The binder covers a largely helical face of a putative helix-turn-helix protein from Phaeobacter, possibly a single domain of it. This surface mixes hydrophobic side chains with charged and polar ones.

Target sequence: MGRKSEDLLVGIGARLAITRNEIGLSQADMAQVIGVSLRAYHSYEKGYRGLPIEALVALHEKFKSDVNWILLGVKSARVEHDIEALQEFETSLDRYLAGQGITIKSEKRGAIVARWYRSLTDGKEIQMEDVYTWIELLKE

Starting binder, a 71-residue minibinder: SKNLSKGERERLNYRVWKKLAKELGLEPGSREWKALRGVLMDDPDMSDDDAFHYRRVLERQGVDVDADDDD

The predicted pose of the binder on its target:
């Protein structure tokens, strides 16, 4: 196996260890939960072997782990992981519109939410002040 | 080696953490950056062999684990 493949597996293993730490499990407990032996689990975290697909599925199903991040180091744009952020954004947006007495058409409100979501998935930090500027440009 | 003092282990693990976090692209202060610190510094499942493993991997990638960070 070439040097590029070894670097990939080490990165996967380190991000797997990060994921386990964030969940708060020992290696033995994680191995049991995802259905692999402890020896195999050690090998995955060290990058000696690739994590099997079944173990990735178990991580996602049991803990909602970001499989894309574990494999590639890039955060997933999955809707399920973003639901809490969306609820907070919707609440802030509604409070602002009501507090300012602003009415905007549903299509334009939808465009604001879509723009915010694209920025979130692109890893950009959007301030609510930027959103307020968008609203001023769209208000009726 | 397997016979590191407690202080020598902590120093090695700290340097490995800092360099590995940078190579993985983790932002300082992020959840992942702190979690990796937990793995390398505070995880009872980590051994001296594990820290030496990450040191060897970093050195293979051209990272000098013993170099001070310039910031």
């Amino acid at each position: 196996m070439g040097r590029k493949s070894e670097d990939l597996l080490v990165g996967i293993g380190a991000r797997l260890a990060i994921t386990r730490n964030e969940i708060g499990l020992s290696q033995a407990d994680m191995a049991q939960v995802i259905g692999v032996s402890l020896r195999a689990y050690h090998s995955y975290e060290k990058g000696y072997r690739g994590l099997p697909i079944e173990a990735l599925v178990a991580l996602h199903e049991k803990f909602k782990s970001d499989v894309n991040w574990i494999l590639l180091g890039v955060k997933s744009a999955r809707v399920e992981h973003d639901i809490e952020a969306l609820q907070e954004f919707e609440t802030s947006l509604d409070r602002y519109l009501a507090g300012q007495g602003i009415t905007i058409k549903s299509e334009k409100r939808g465009a604001i939410v879509a723009r915010w979501y694209r920025s979130l998935t692109d890893g950009k930090e959007i301030q609510m002040e930027d959103v307020y500027t968008w609203i001023e440009l769209l208000k009726e | 080696s397997k016979n590191l003092s407690k202080g020598e282990r902590e120093r090695l693990n700290y340097r490995v953490w800092k360099k590995l976090a940078k190579e993985l692209g983790l932002e300082p202060g992020s959840r992942e950056w702190k979690a990796l610190r937990g793995v390398l510094m505070d995880d009872p499942d980590m051994s001296d062999d594990d820290a030496f493993h990450y040191r060897r991997v970093l050195e293979r990638q051209g990272v000098d684990v013993d170099a001070d960070d310039d910031d």

The structures, and every verdict on whether binding rises, falls or holds, come from computation rather than measurement. Each mutant alters the running best, initially the starting binder.

Q: Is the mutant with leucine 24 to tryptophan and leucine 36 to valine a better binder than the running best?

A: No, it is predicted to be far poorer. Leu24 originally rests against target Ala14, and Leu36 against target Ile18, but the mutant has no reliable placement. Tryptophan may crowd this hydrophobic patch, or valine may fall short of it.

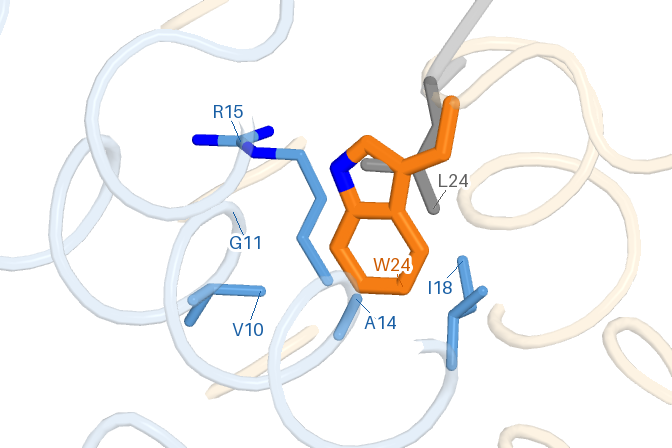
Leucine 24 to tryptophan near target Ala14 and Ile18, with the old side chain gray, the new one orange and target residues blue. Throughout, dashed lines are the polar contacts of just the one model drawn; some don't hold up in repeat predictions, and the text doesn't count them.

Q: Does the binder gain or lose affinity with leucine 36 to methionine and valine 39 to asparagine?

A: It loses much of its predicted affinity. Met36 still meets target Ile18, and Asn39 hydrogen-bonds to target Asn21 and the Ala17 backbone, where valine simply packed. However, binder Asp43 loses its salt bridge to target Arg20, and binder Asp45 its hydrogen bond to the target's Gln27 backbone. The new bonds apparently fail to compensate.

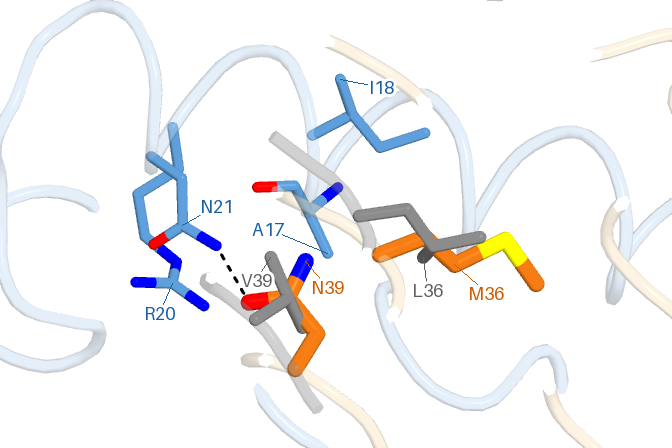
Valine 39 to asparagine and leucine 36 to methionine, with target Ala17, Ile18 and Asn21.

Q: What would you expect from glutamate 23 to histidine and tyrosine 54 to phenylalanine?

A: Expect stronger binding, so both mutations carry forward. His23 hydrogen-bonds to target Asp7, replacing binder Gln61 in that role, whereas glutamate had no steady contact. Phe54 gives up tyrosine's hydrogen bond to the target's Glu45 backbone and packs against target Val10. Removing an acid near Asp7 and adding hydrophobic contact could both help.

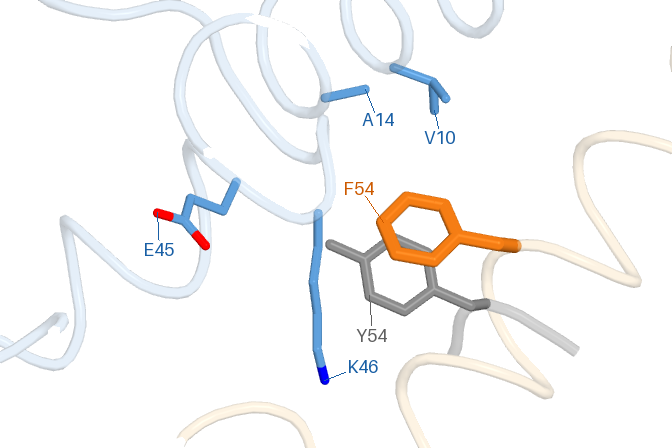
Tyrosine 54 to phenylalanine, with target Val10, Ala14, Glu45 and Lys46.

Q: How is binding affected by arginine 31 to leucine and aspartate 50 to asparagine?

A: Very negatively, in the prediction. Arg31 forms a salt bridge with target Glu22, which leucine only grazes. Asp50 forms one with target Lys46, which asparagine reduces to a hydrogen bond. Losing these charge pairs is the likely cost.

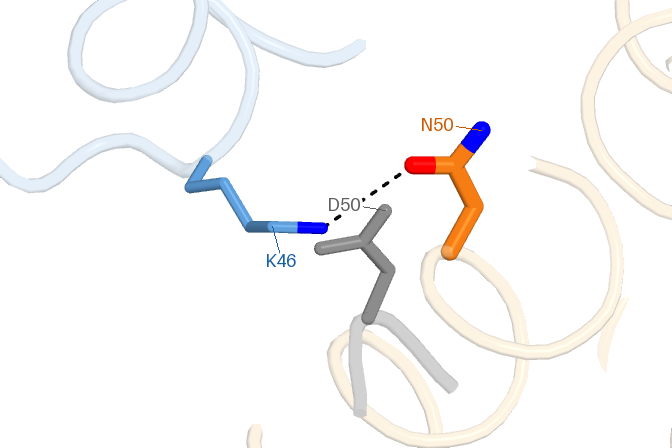
Aspartate 50 to asparagine beside target Lys46.

Q: If asparagine 13 to arginine and glycine 38 to arginine were the only differences, would binding stay the same?

A: No, it is predicted to increase, and both join the running best. Glycine hardly reaches target Asn21, while the long Arg38 lies against it and hydrogen-bonds to it. Position 13 has no steady target contact either way, making Arg38 the likelier contributor, though it is not tested alone.

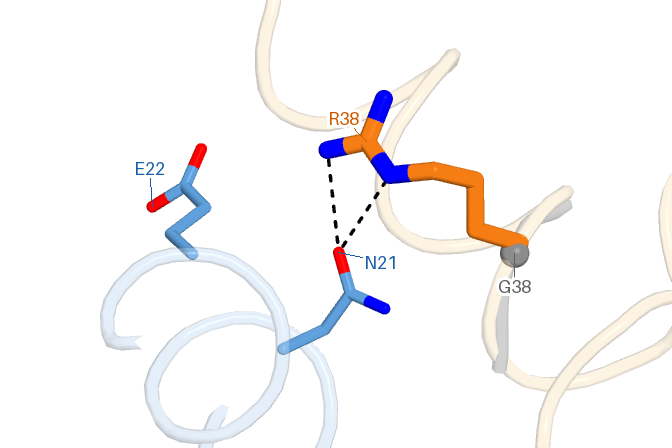
Glycine 38 to arginine, with target Asn21 and Glu22.

Q: Do glutamate 10 to arginine and arginine 15 to lysine make a better binder?

A: No, the two designs are predicted to be on par, and the running best stays. Neither position steadily touches the target before or after, which may explain why even a charge reversal is tolerated.

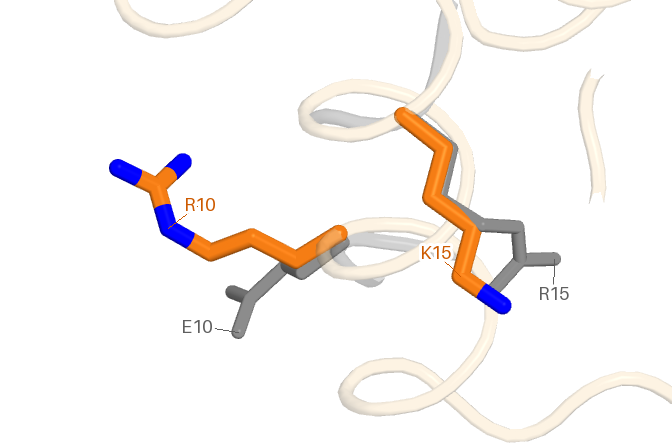
Glutamate 10 to arginine and arginine 15 to lysine, with no target residue close enough to draw.

Q: Is affinity gained or lost with glutamate 32 to methionine, aspartate 43 to arginine and phenylalanine 54 to lysine?

A: Predicted affinity falls sharply, and no dependable binding arrangement emerges. The mutations remove Glu32's salt bridge to target Lys75, Asp43's to target Arg20, and the ring packed against target Val10. Arginine would also repel Arg20, so there are several plausible causes.

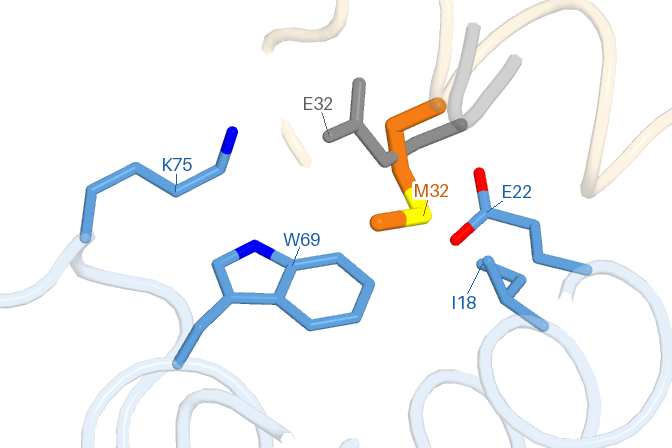
Glutamate 32 to methionine, laid onto the earlier design's pose, with target Ile18, Glu22, Trp69 and Lys75.

Q: What should we expect from histidine 53 to glutamine and valine 57 to tyrosine?

A: Expect much weaker binding. Gln53 keeps histidine's contact with target Tyr48 but loses the packing and backbone hydrogen bond at target Lys46. Tyr57 still meets target Val10, but touches Asp7 instead of Glu6. Binder His23 and Gln61 lose their hydrogen bonds, suggesting that the larger ring displaces its neighbors.

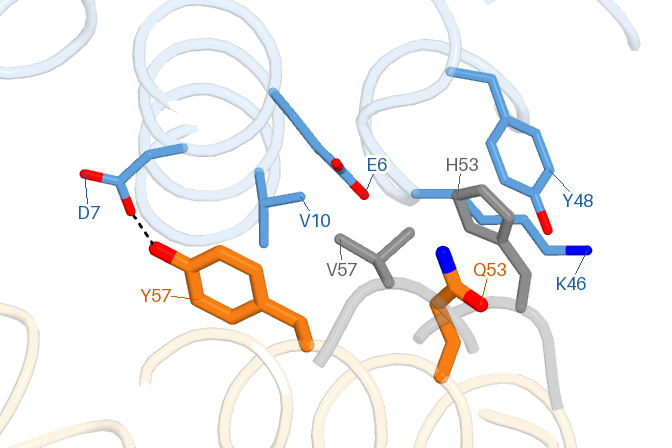
Histidine 53 to glutamine and valine 57 to tyrosine, with target Asp7, Val10, Lys46 and Tyr48.

Q: How does binding respond to arginine 31 to phenylalanine and aspartate 43 to alanine?

A: It is predicted to suffer badly. Phe31 still packs against target Glu22 but cannot pair with its charge, and Ala43, in a binder loop, loses the salt bridge to target Arg20. Packing seems a poor substitute for these pairings.

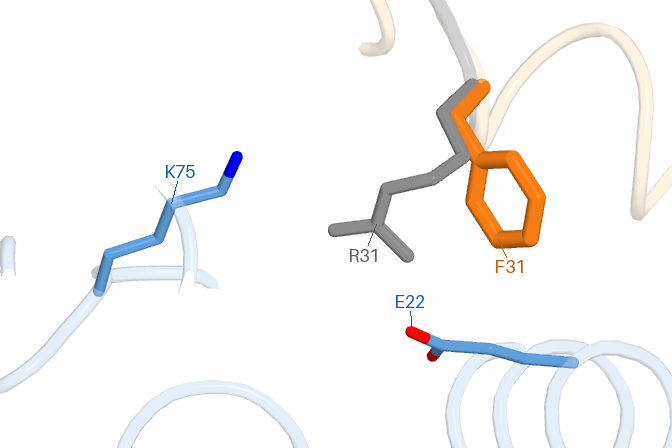
Arginine 31 to phenylalanine, with target Glu22 and Lys75.

Q: With only arginine 31 to glutamate and alanine 35 to tyrosine, would binding hold steady?

A: No, a large decrease is predicted. Glu31 shares the charge of target Glu22 and loses contact with it. Tyr35 extends alanine's packing from target Glu22 to Asn21, but binder Arg38 loses its hydrogen bond to Asn21, perhaps through crowding.

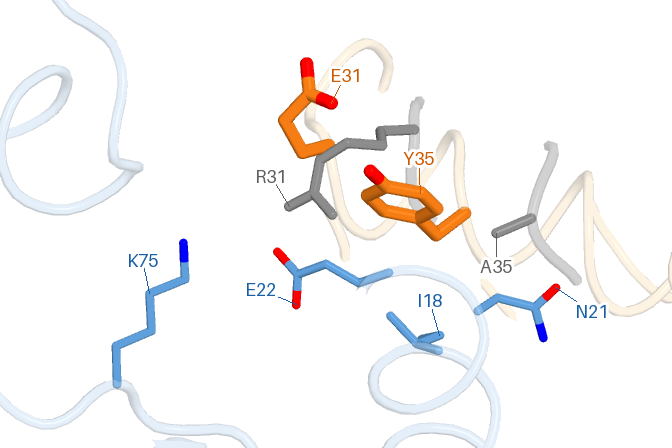
Alanine 35 to tyrosine and arginine 31 to glutamate, with target Asn21, Glu22 and Lys75.

Q: Is the mutant with leucine 26 to glutamine and aspartate 49 to glycine the better binder?

A: No, it is modelled as far poorer. Leu26, in a loop, brushes target Ile18 and Trp69, and glutamine brushes only Ile18. Gly49 loses a faint contact with target Lys46. Such small changes do not explain the drop, though glycine might loosen the binder's third helix.

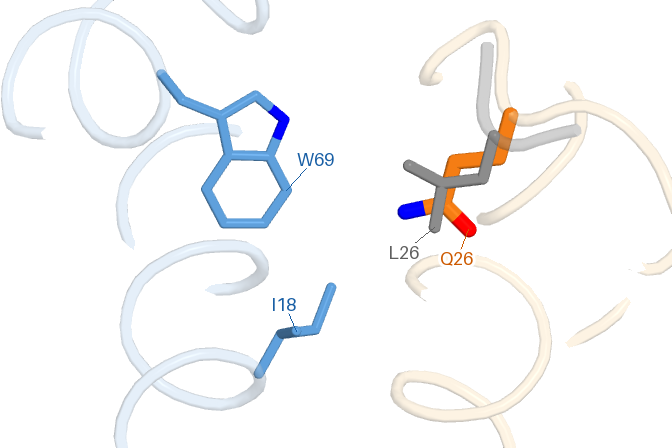
Leucine 26 to glutamine, with target Ile18 and Trp69.

Q: Do glutamate 32 to leucine and arginine 38 to phenylalanine raise or lower affinity?

A: They lower predicted affinity greatly, leaving no convincing pose. Glu32 packs against target Ile18 and Trp69 while pairing with Lys75, and leucine could at best supply the packing. Phenylalanine cannot replace Arg38's hydrogen bond to target Asn21. Both hydrophobic replacements of Glu32 fare badly, though each comes with other mutations.

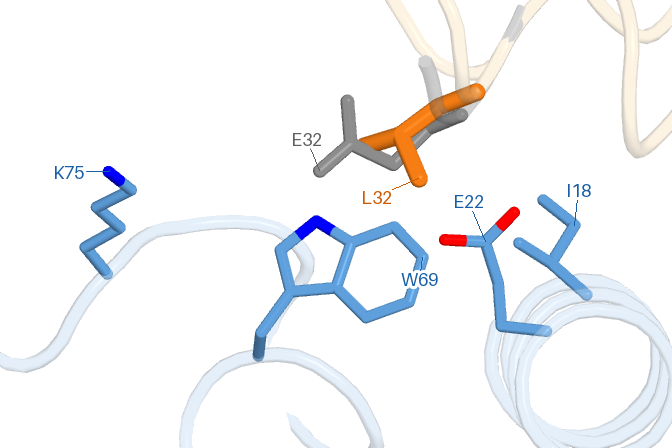
Glutamate 32 to leucine, with target Ile18, Glu22, Trp69 and Lys75.

Q: What is the expectation for phenylalanine 54 to histidine and glutamine 61 to arginine?

A: Much weaker binding is expected. The more polar His54 only skims target Val10 and Glu45. Arg61 gains a salt bridge to target Asp7 but loses glutamine's hydrogen bond to the target's Arg3 backbone. The new charge pair apparently cannot offset the losses.

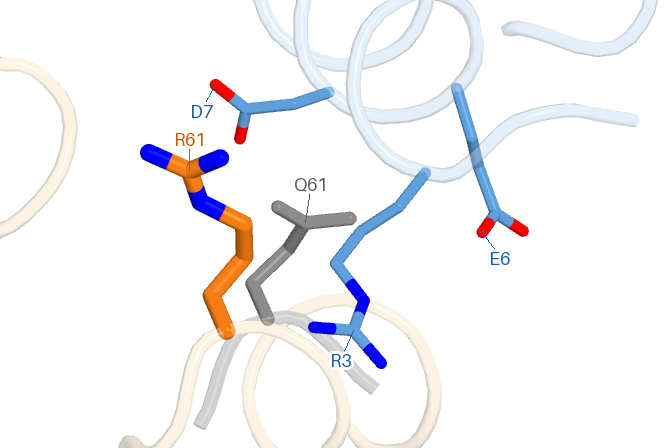
Glutamine 61 to arginine, with target Arg3, Glu6 and Asp7.

Q: How is binding affected by leucine 40 to phenylalanine, aspartate 49 to glutamate and alanine 51 to valine?

A: Positively, by prediction, and all three carry forward. None of the new residues steadily touches the target, and Asp49's faint contact with target Lys46 disappears. The contacts do not explain the gain; the larger hydrophobic side chains might firm up the binder itself.

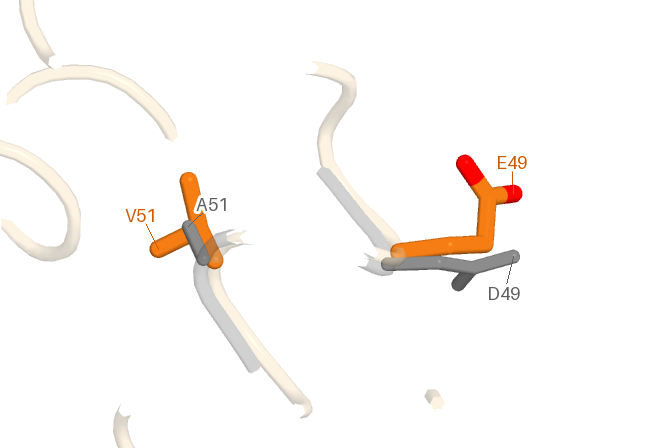
Aspartate 49 to glutamate and alanine 51 to valine, with no target residue close enough to draw.

Q: Would binding be unchanged by arginine 60 to glutamate and glutamine 61 to histidine?

A: No, it is predicted to decrease. His61 preserves glutamine's contacts with target Arg3 and Asp7. Glu60 gains a backbone hydrogen bond to Arg3, but faces target Glu6 with a like charge where arginine made a salt bridge. That reversal is the likelier cause, even though binder Arg56 now pairs with Glu6.

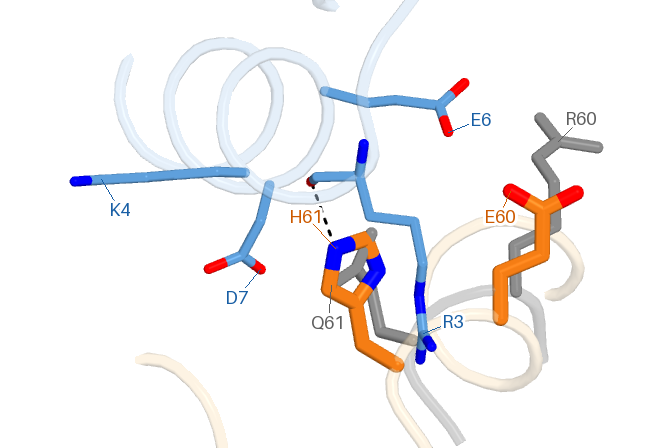
Glutamine 61 to histidine and arginine 60 to glutamate, with target Arg3, Glu6 and Asp7.

Q: Do aspartate 50 to tyrosine and phenylalanine 54 to methionine give a better binder?

A: No, a poorer one is predicted. Tyr50 lies against target Glu45 and Lys46 but loses aspartate's salt bridge to Lys46 and hydrogen bond to target His42. Met54 keeps contact with target Val10 and also reaches Lys46. Binder Glu49 picks up the salt bridge, which may soften the loss.

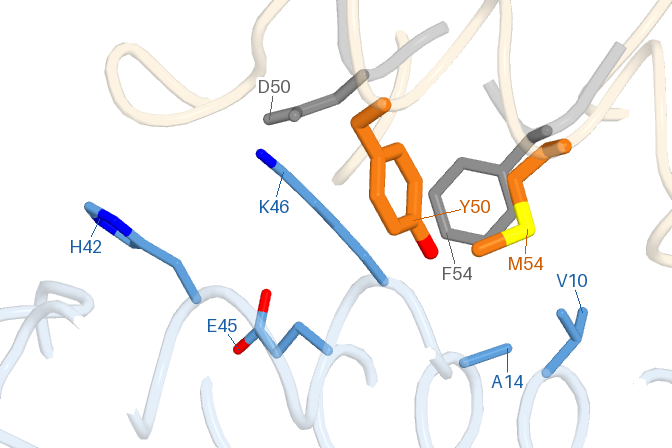
Aspartate 50 to tyrosine and phenylalanine 54 to methionine, with target Val10, His42, Glu45 and Lys46.

The overall best design carries Arg13, His23, Arg38, Phe40, Glu49, Val51 and Phe54. It is predicted to bind far better than the start, with a confidently modelled interface.

Final binder: SKNLSKGERERLRYRVWKKLAKHLGLEPGSREWKALRRVFMDDPDMSDEDVFHFRRVLERQGVDVDADDDD

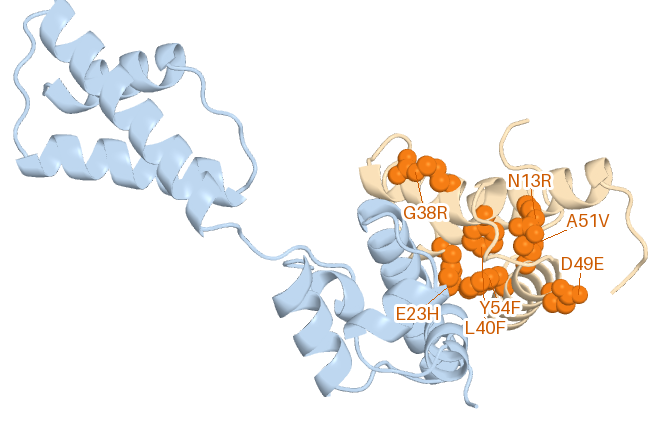
The whole final complex, with the target pale blue, the binder pale orange and side chains that differ from the start as orange spheres.

Since every mutant combines changes, the lessons for single positions are inferences. The predictions favor matched charges along the interface: binder Arg31 and Arg60 opposite target Glu22 and Glu6, and binder Glu32, Asp43 and Asp50 opposite target Lys75, Arg20 and Lys46.

They also favor well-fitted hydrophobic side chains, with binder Leu36 on target Ile18, Val39 on target Ala17, and Phe54 and Val57 on target Val10. Hydrogen bonds complete the interface, from binder His23 to target Asp7, Arg38 to target Asn21, and His53 and Gln61 to the target backbone at Lys46 and Arg3.

The changes they disfavor are neutralizing or reversing the paired charges, putting polar side chains at binder positions 26 and 39 or histidine or lysine at 54, and placing large rings at 24, 35 or 57.